The target was a DUF2564 domain-containing protein from Paenibacillus.

Target sequence: MKHDHSSLQSFTTVAQASNSVKKLHHAVSQAMSHPTPDMLDQANKRLLRAENAVAVARQQLNYSGTEFAEEILSEEKERLTSLHASLASKKPEDN

Starting nanobody, numbered sequentially along the chain: QVQLQESGGGLVQAGGSLRLSCAASGNLSSDSYMGWYRQAPGKEREFVAGIRRSRIKYADSVKGRFTISRDNAKNTVYLQMNSLKPEDTAVYYCAAMDLSTFEDYWGQGTQVTVSS

Folding the sequences together gives this model.
């Protein structure tokens, strides 16, 4: 995860978690619209990255962005799990 | 491009109530996460409450006393604060996280002072 700015913003791990869960949200949304293997793979990779970024942010003393990022991570994980389940339940007869 | 404006702060006796409002101008998604943080003098800013759709979260220190709600038609979030204590004294900041952008938004804050 990179720093975008180093001025008065001395800790950016919460900002990195926020950006990571937003990237996850976009990838999951794309996979829901176009459920191709590549889009599902991208969403799965973004989930792993977002989980790591949130875990790092949780270890910091700055709580200001972590609660929102944690809730978004949980919601996107549920959305991705539901997408996989939906595709599996319809696929046996639709191949 | 989104601006958040808090209102409703003030001075109140312990045990009293206040209702904070935060109006968003601009094109904030109704699917955004909105909430409240507070910062007491000499302390780090801390989470108070957040809402997105029907999902609501409170800090343990305010559960049972504060209620967050949102009017999506007005893009306004409210914080009803009951049973106020002197330790609730802080500047209260509205915050929003718009999932369609990489921008997070903060208001300028409104002072809440609870006298004993």
């Amino acid at each position: 995860m990179k720093h975008d700015h180093s001025s008065l913003q001395s800790f950016t791990t919460v900002a990195q978690a926020s950006n990571s869960v937003k990237k996850l949200h976009h990838a999951v949304s794309q996979a829901m619209s176009h459920p191709t293997p590549d889009m599902l793979d991208q969403a799965n990779k973004r989930l792993l990255r977002a989980e790591n970024a949130v875990a790092v942010a949780r270890q910091q003393l700055n709580y200001s962005g972590t609660e929102f990022a944690e809730e978004i991570l949980s919601e996107e994980k549920e959305r991705l799990t539901s997408l996989h389940a939906s595709l599996a339940s319809k696929k046996p007869e639709d191949n | 491009q989104v601006q958040l404006q808090e209102s409703g702060g003030g001075l109140v006796q312990a045990g009293g109530s206040l209702r904070l409002s935060c109006a968003a101008s601009g094109n904030l998604s109704s699917d955004s996460y909105m909430g409240w943080y507070r910062q007491a003098p000499g302390k780090e800013r801390e989470f108070v409450a957040g809402i997105r759709r029907s999902r609501i979260k409170y800090a343990d220190s305010v559960k049972g006393r504060f209620t967050i709600s949102r009017d999506n038609a007005k893009n306004t979030v409210y914080l009803q604060m009951n049973s106020l204590k002197p330790e609730d004294t802080a500047v209260y900041y509205c915050a929003a996280m718009d999932l369609s952008t990489f921008e997070d938004y903060w208001g300028q804050g409104t002072q809440v002072t609870v006298s004993s």

All structures and outcomes described here were predicted by a model, and none was measured in an experiment.

The first candidate carried the substitutions R55K and F102G, and its predicted binding moved downward relative to the starting design, which served as the reference. In CDR2, Arg55 had formed salt bridges with the target's Glu75 and Glu78, whereas lysine only rested against target Glu71. In CDR3, Phe102 had covered target Asn19, Lys22 and Lys23, while glycine, having no side chain, offered a backbone hydrogen bond to Lys22. The binder also shifted. Either the lost charge pairs or the lost ring could have contributed, and neither substitution was kept.

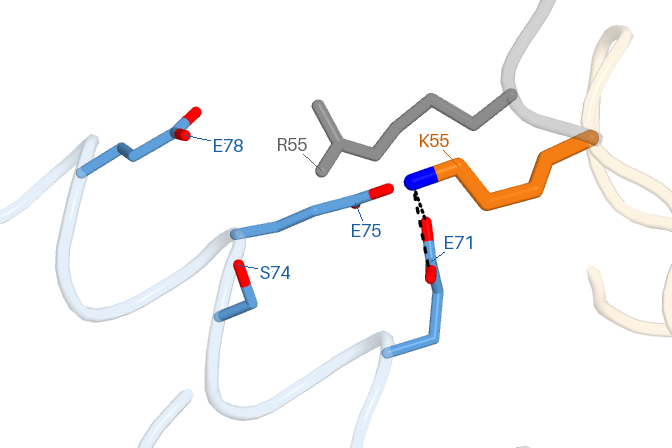
R55K is shown near target Glu71, Glu75 and Glu78, with the old side chain gray, the new one orange and the target's residues blue. Here and below, any dashes link polar atoms that lie close in one sampled model; the text counts only contacts that most of the models share.

The binder bearing T101V and D104Q was predicted to stick to the target far worse than the reference. Both positions lay in CDR3, where the backbone of Thr101 had hydrogen-bonded to target Lys22, and Asp104 had made a salt bridge with that lysine and a hydrogen bond to target Ser18. Valine removed a hydroxyl, and glutamine was longer than aspartate and uncharged. The model could not place this candidate reliably, so its contacts were unknown.

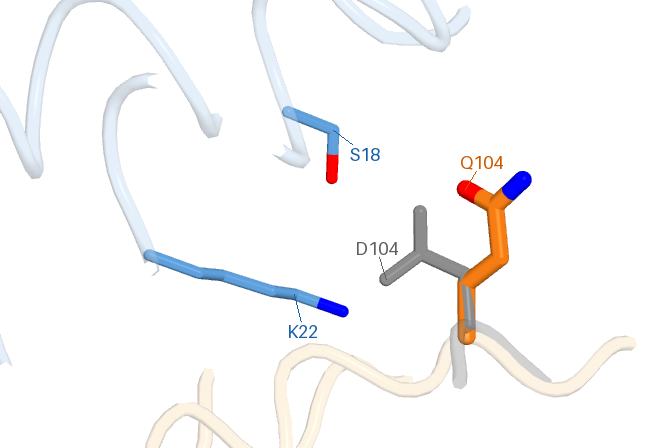
D104Q is shown beside target Ser18 and Lys22, with the variant laid onto the earlier design's pose.

Y33D and L99F, within the binding region, were predicted to disfavor binding strongly. Tyr33 in CDR1 had lain against the target's Phe68 and Glu71, and Leu99 in CDR3 against its His25 and Ile72. No dependable arrangement of the complex emerged. An aspartate beside an aromatic ring and a glutamate was plausibly a poor match, although the bulkier Phe99 could also have interfered.

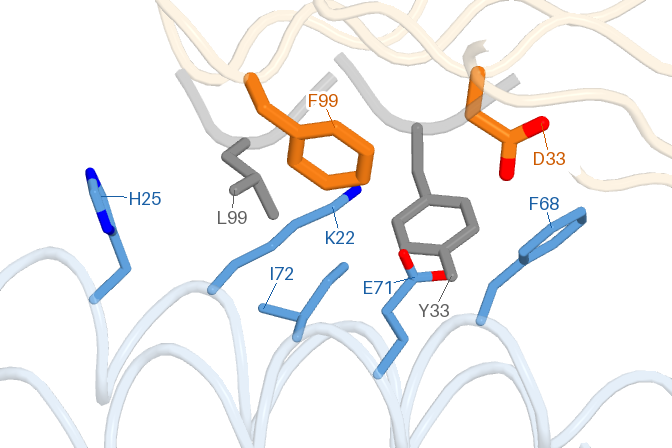
Y33D and L99F are shown with target Lys22, His25, Phe68, Glu71 and Ile72.

When the binder underwent Y33M and M97Y, its complex was expected to form far less readily than that of the reference. Met97 in CDR3 had reached target Ser18, Lys22, Phe68 and Ile72, bridging neighboring helical stretches. A flexible methionine can adapt to such a space in a way that a rigid tyrosine may not. However, the ring at binder position 33 was lost at the same time, and the pose was too uncertain to separate the effects.

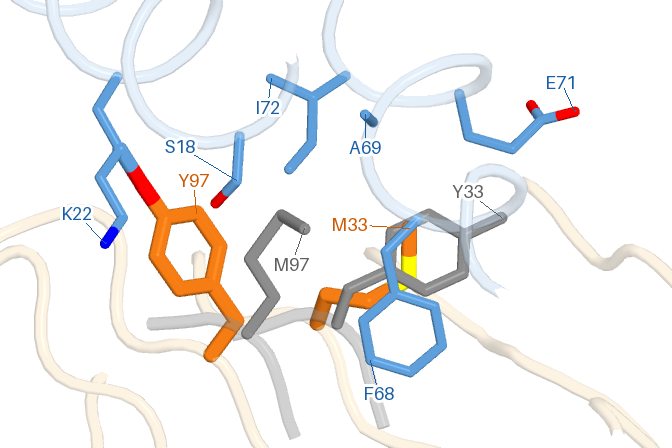
M97Y and Y33M are shown with target Ser18, Lys22, Phe68, Glu71 and Ile72.

Per the model, binding after M97Y and D104F fell far below that of the reference. This candidate put rings at both CDR3 positions that had faced the target's Ser18 and Lys22, and phenylalanine could supply neither the hydrogen bond nor the salt bridge of Asp104. Crowding and lost polar contacts were both reasonable inferences, but there was no trustworthy structure in which to check them.

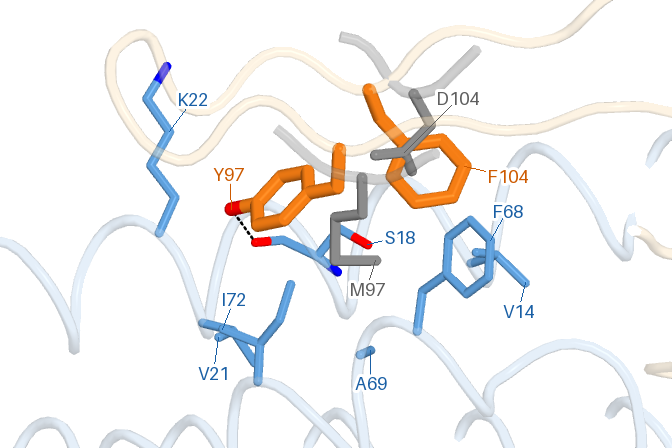
M97Y and D104F are shown with target Val14, Ser18, Lys22, Phe68 and Ile72.

The candidate bearing Y33P and D104N was predicted to hold the target better than the reference. Where Tyr33 had met target Phe68 and Glu71, the compact proline met Phe68 and Ile72, a wholly nonpolar pairing. Asn104 gave up the aspartate's bonds and only grazed target Val14, Ser18, Gly65 and Phe68. The binder shifted, with its framework residues Tyr37 and Phe47 leaving Phe68 and Tyr37 gaining a hydrogen bond to target Glu67. This reseating may have outweighed the lost salt bridge, though neither substitution could be credited alone. Both were carried forward in the new reference.

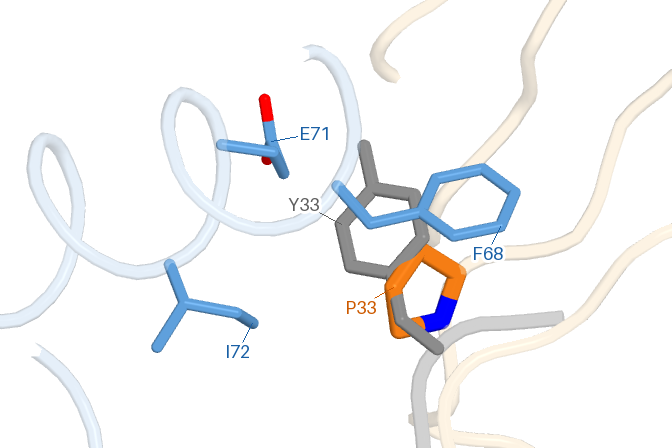
Y33P is shown against target Phe68, Glu71 and Ile72.

Introducing P33M and N104F was predicted to weigh heavily against binding. Met33 touched target Phe68 and Glu71, as tyrosine once had, and lost the proline's contact with Ile72. Phe104 settled against target Gly65 and Phe68. Binder Tyr37 and Phe47 returned to Phe68, while binder Arg52 lost a salt bridge to Glu71. Surrounding Phe68 with more nonpolar side chains was evidently not enough, and the reference stood.

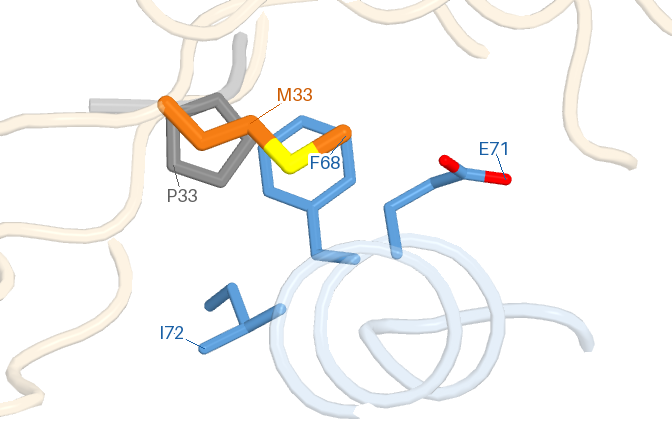
P33M is shown against target Phe68, Glu71 and Ile72.

With A95Q and F102M in the binder, the complex was computed to form much less readily. Ala95, at the base of CDR3, had sat against target Phe68, where a longer, polar glutamine may have lacked room. Phe102 had by now moved onto target Val21, Lys22 and His25, and methionine would have offered them no flat ring. These remained inferences, since the model found no convincing placement.

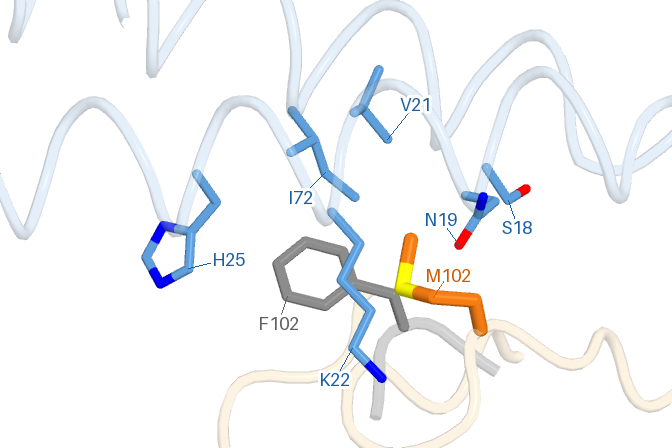
F102M is shown with target Val21, Lys22, His25 and Ile72.

Modelled binding after G35E and F102H moved sharply downward from the reference. Gly35 in CDR1 had only brushed target Phe68, and glutamate added a charge there with little further contact. His102 left the phenylalanine's patch around target Val21 and His25, hydrogen-bonding instead to Lys22 and His26. The binder shifted, and its Tyr37 lost hold of target Glu67. The new hydrogen bonds apparently failed to make up for what was displaced.

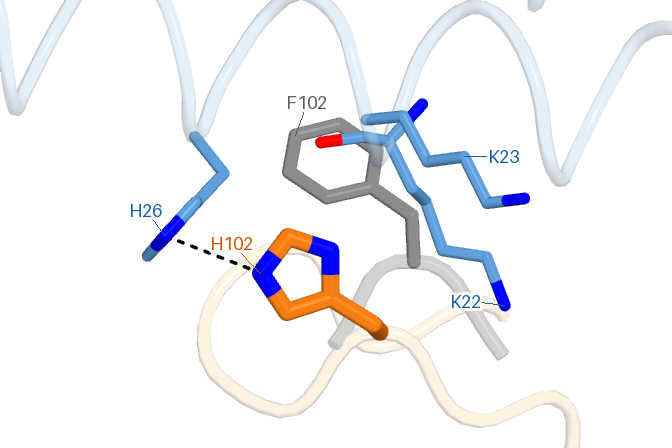
F102H is shown near target Lys22, Lys23 and His26, with the old binder laid onto the new pose.

The binder bearing G35F and F102V was predicted to stick about as well as the reference. Phe35 reached target Leu8, Glu67 and Phe68, far more than glycine had, while the smaller Val102 lay against target Lys22 and His26. The binder adopted a different pose, so this tie said little about whether either substitution suited the previous one. The reference was retained.

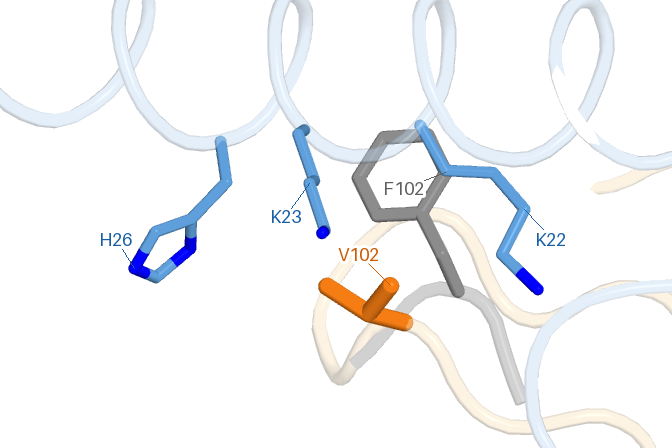
F102V is shown near target Lys22, Lys23 and His26, with the old binder laid onto the new pose.

R53N and R55Y, both in CDR2, were predicted to disfavor binding markedly. In the reference, Arg53 had paired with target Glu75 and Arg55 with target Glu71. Asn53 made no lasting contact, and Tyr55 leaned on Glu71 without being able to form a salt bridge. Binder Arg52 lost its bridge to Glu71 as well. The likely lesson was that this acidic face of the target helix needed positive charge opposite it.

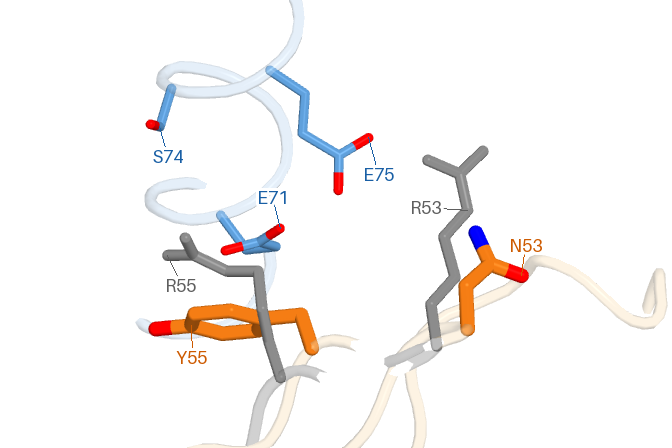
R55Y and R53N are shown with target Glu71, Ser74 and Glu75.

Once the binder underwent G35D and T101K, its complex was expected to form far less readily. Asp35 stayed at the fringe of target Phe68 and Lys101 at the fringe of target Lys22, much like the residues they replaced. Yet the binder shifted and its Tyr37 again lost target Glu67. Each new charge lay near a like charge on the target, Asp35 near Glu67 and Lys101 near Lys22, so repulsion was a possible cause.

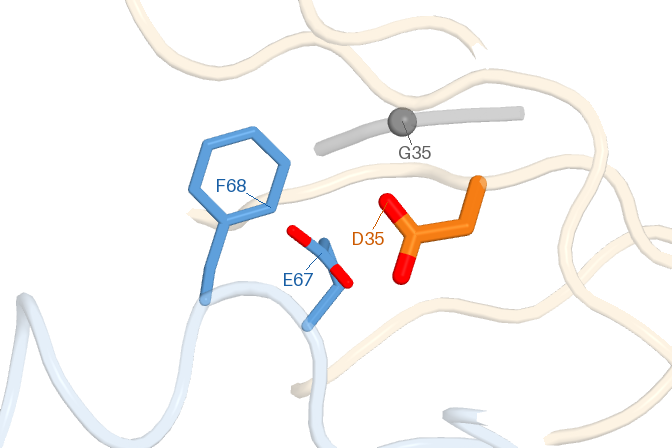
G35D is shown near target Glu67 and Phe68.

According to the model, binding after P33M and M97Y dropped far below the reference. Pro33 and Met97 had both rested on target Phe68, with the proline also reaching Ile72, and the candidate could not be positioned with any certainty. Tyr97 had now fared badly on both the starting and the revised binder, which suggested a poor fit, although it had never been tried alone.

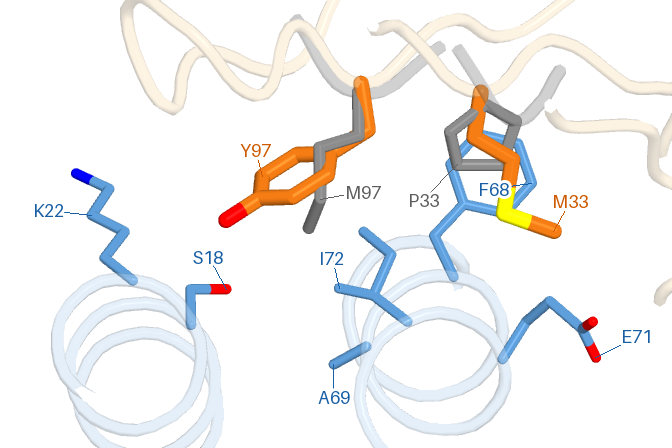
M97Y and P33M are shown with target Ser18, Lys22, Phe68, Ala69 and Ile72.

The candidate bearing R55K and L99I was predicted to grip the target better than the reference. Lys55 preserved the salt bridge to target Glu71, and Ile99 preserved the nonpolar contact with target Ile72. Elsewhere, binder Asn104 gained a hydrogen bond to target Ser18 and contact with Val14, and binder Met97 reached target Ala69, while Pro33 lost Ile72 and Arg52 lost Glu71. A better-seated CDR3 may have explained the gain. R55K had also appeared in the first candidate, but with another partner, in another pose and without a salt bridge, so its value seemed to depend on context. Both substitutions entered the reference.

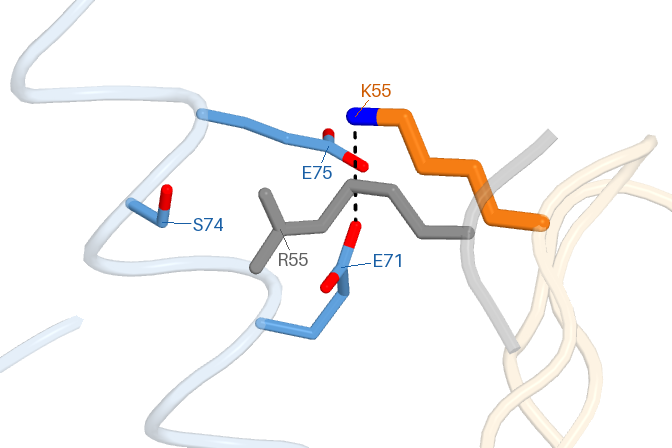
R55K is shown with target Glu71, Ser74 and Glu75.

Placing P33W and K55R in the binding region was predicted to hinder binding severely. Tryptophan spread over target Phe68, Glu71 and Ile72, where proline had touched only Phe68. Arg55 formed its salt bridge with target Glu75 instead of Glu71, and binder Arg52 lost contact with Ile72. The contacts did not readily explain so large a decline, and they showed that a broader footprint was no guarantee of a better prediction.

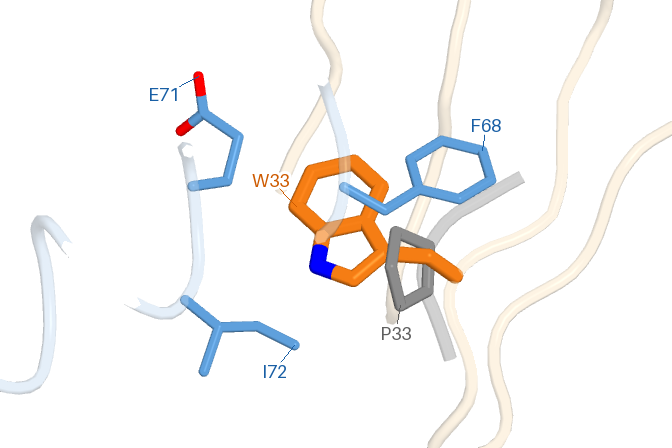
P33W is shown against target Phe68, Glu71 and Ile72.

After the binder underwent P33A and T101E, the complex was computed to form much less readily, and its geometry was left unresolved. Alanine was small and nonpolar, but lacked the ring with which proline had met target Phe68 and restrained the CDR1 backbone. Glutamate might have paired with target Lys22, which Thr101 had scarcely reached, but no benefit appeared. Smallness alone may not have sufficed at position 33, unless Glu101 was responsible.

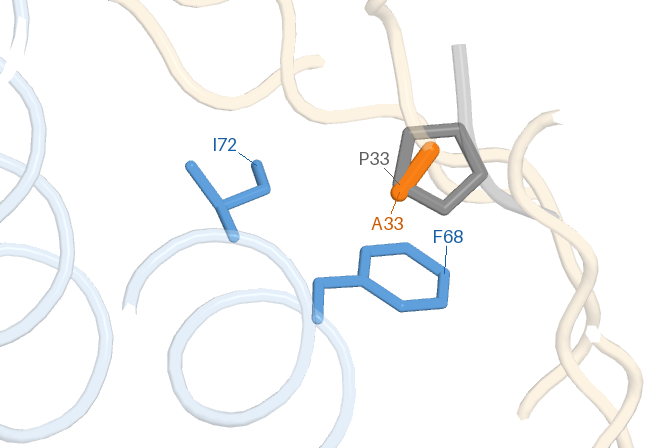
P33A is shown beside target Phe68 and Ile72.

Per the model, binding after S29A and M34R moved upward relative to the reference. Both positions lay in CDR1. Residue 29 had no persistent target contact before or after, and Arg34, like methionine, only skimmed target Phe68. The gains appeared nearby, as binder Pro33 regained target Ile72 and binder Arg52 and Lys55 settled against target Glu71. An indirect adjustment of the loops was possible, but the substituted residues' own contacts did not explain the result. This candidate became the reference.

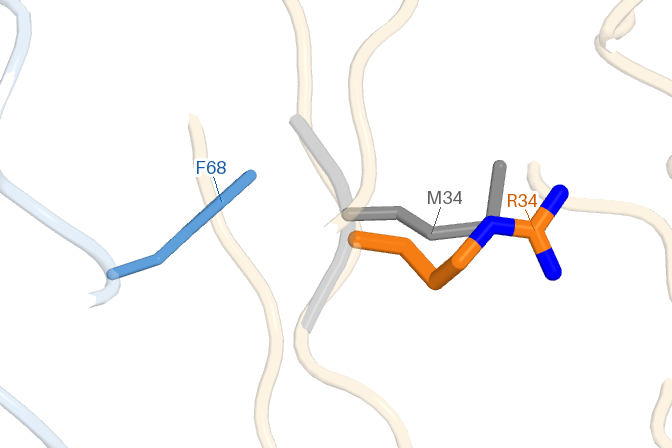
M34R is shown near target Phe68.

The binder bearing R52K and M97L was predicted to stick far worse than the reference. Arg52 in CDR2 had stretched along target Glu71, Ile72 and Glu75, forming a salt bridge with the last, and Met97 had fitted among target Ser18, Phe68 and Ala69. Lysine kept the charge without the broad guanidinium group, and leucine kept the nonpolar character in a shorter, branched form. No reliable pose resulted, suggesting that exact shape mattered at one or both positions.

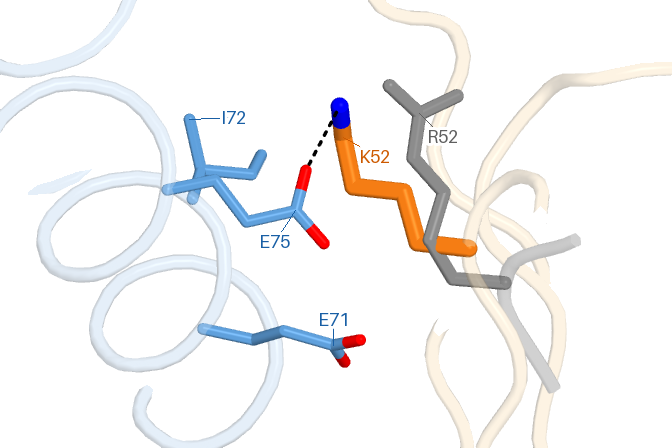
R52K is shown with target Glu71, Ile72 and Glu75.

M97Q and F102L, both within CDR3, were predicted to disfavor binding strongly. Glutamine put a polar amide where methionine had lain against target Phe68 and Ala69. Leucine replaced a ring that had spanned target Val21, Lys22, His25 and Ile72. The model could not settle on a placement, but a poorer nonpolar fit at either site was a plausible reason, and neither substitution was kept.

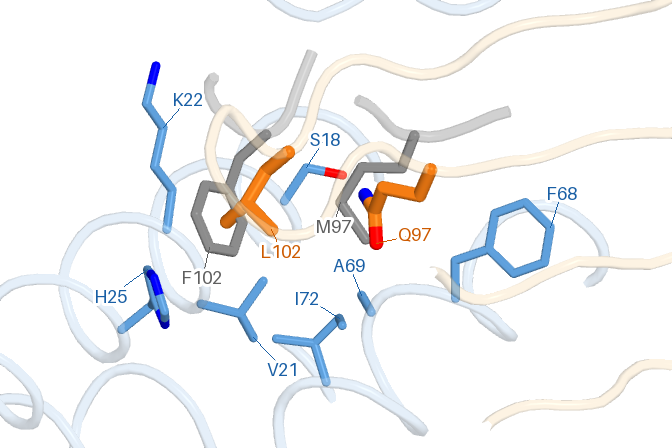
F102L and M97Q are shown with target Ser18, Val21, Lys22, His25, Phe68, Ala69 and Ile72.

The best design overall therefore carried S29A, Y33P, M34R, R55K, L99I and D104N. It was predicted to bind far better than the starting nanobody, through a confidently modelled interface.

Final sequence: QVQLQESGGGLVQAGGSLRLSCAASGNLASDSPRGWYRQAPGKEREFVAGIRRSKIKYADSVKGRFTISRDNAKNTVYLQMNSLKPEDTAVYYCAAMDISTFENYWGQGTQVTVSS

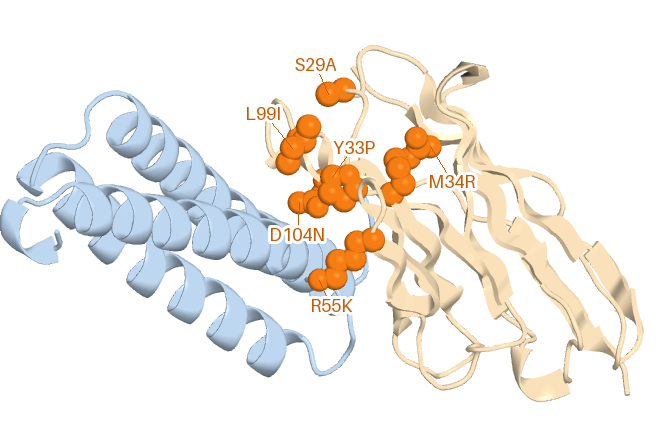
The whole final complex is shown with the target pale blue, the binder pale orange and the side chains that differ from the start as orange spheres.

The predictions favored a closely fitted nonpolar center over the target's Phe68 and Ile72, supplied by binder Pro33, Ala95, Met97 and Ile99, with the ring of Phe102 extending to target Val21, Lys22 and His25. Beside it, they favored positive side chains in CDR2, with Arg52 facing target Glu75 and Lys55 facing Glu71. At the other edge, the neutral amide of binder Asn104 hydrogen-bonded to target Ser18. The framework contributed too, with Tyr37 and Phe47 on target Glu67 and Trp106 on target Phe11.

The predictions went against candidates that replaced Pro33, Met97 or Arg52, stripped positive charge from CDR2, put an acid at binder position 35 or a charge at 101, or put phenylalanine at 104. Replacing Phe102 at best gave a tie, and then in a different pose. Because the substitutions always came in pairs, these preferences were inferences about individual positions, but together they pointed to a target that favored precise fit and matched charge over added bulk.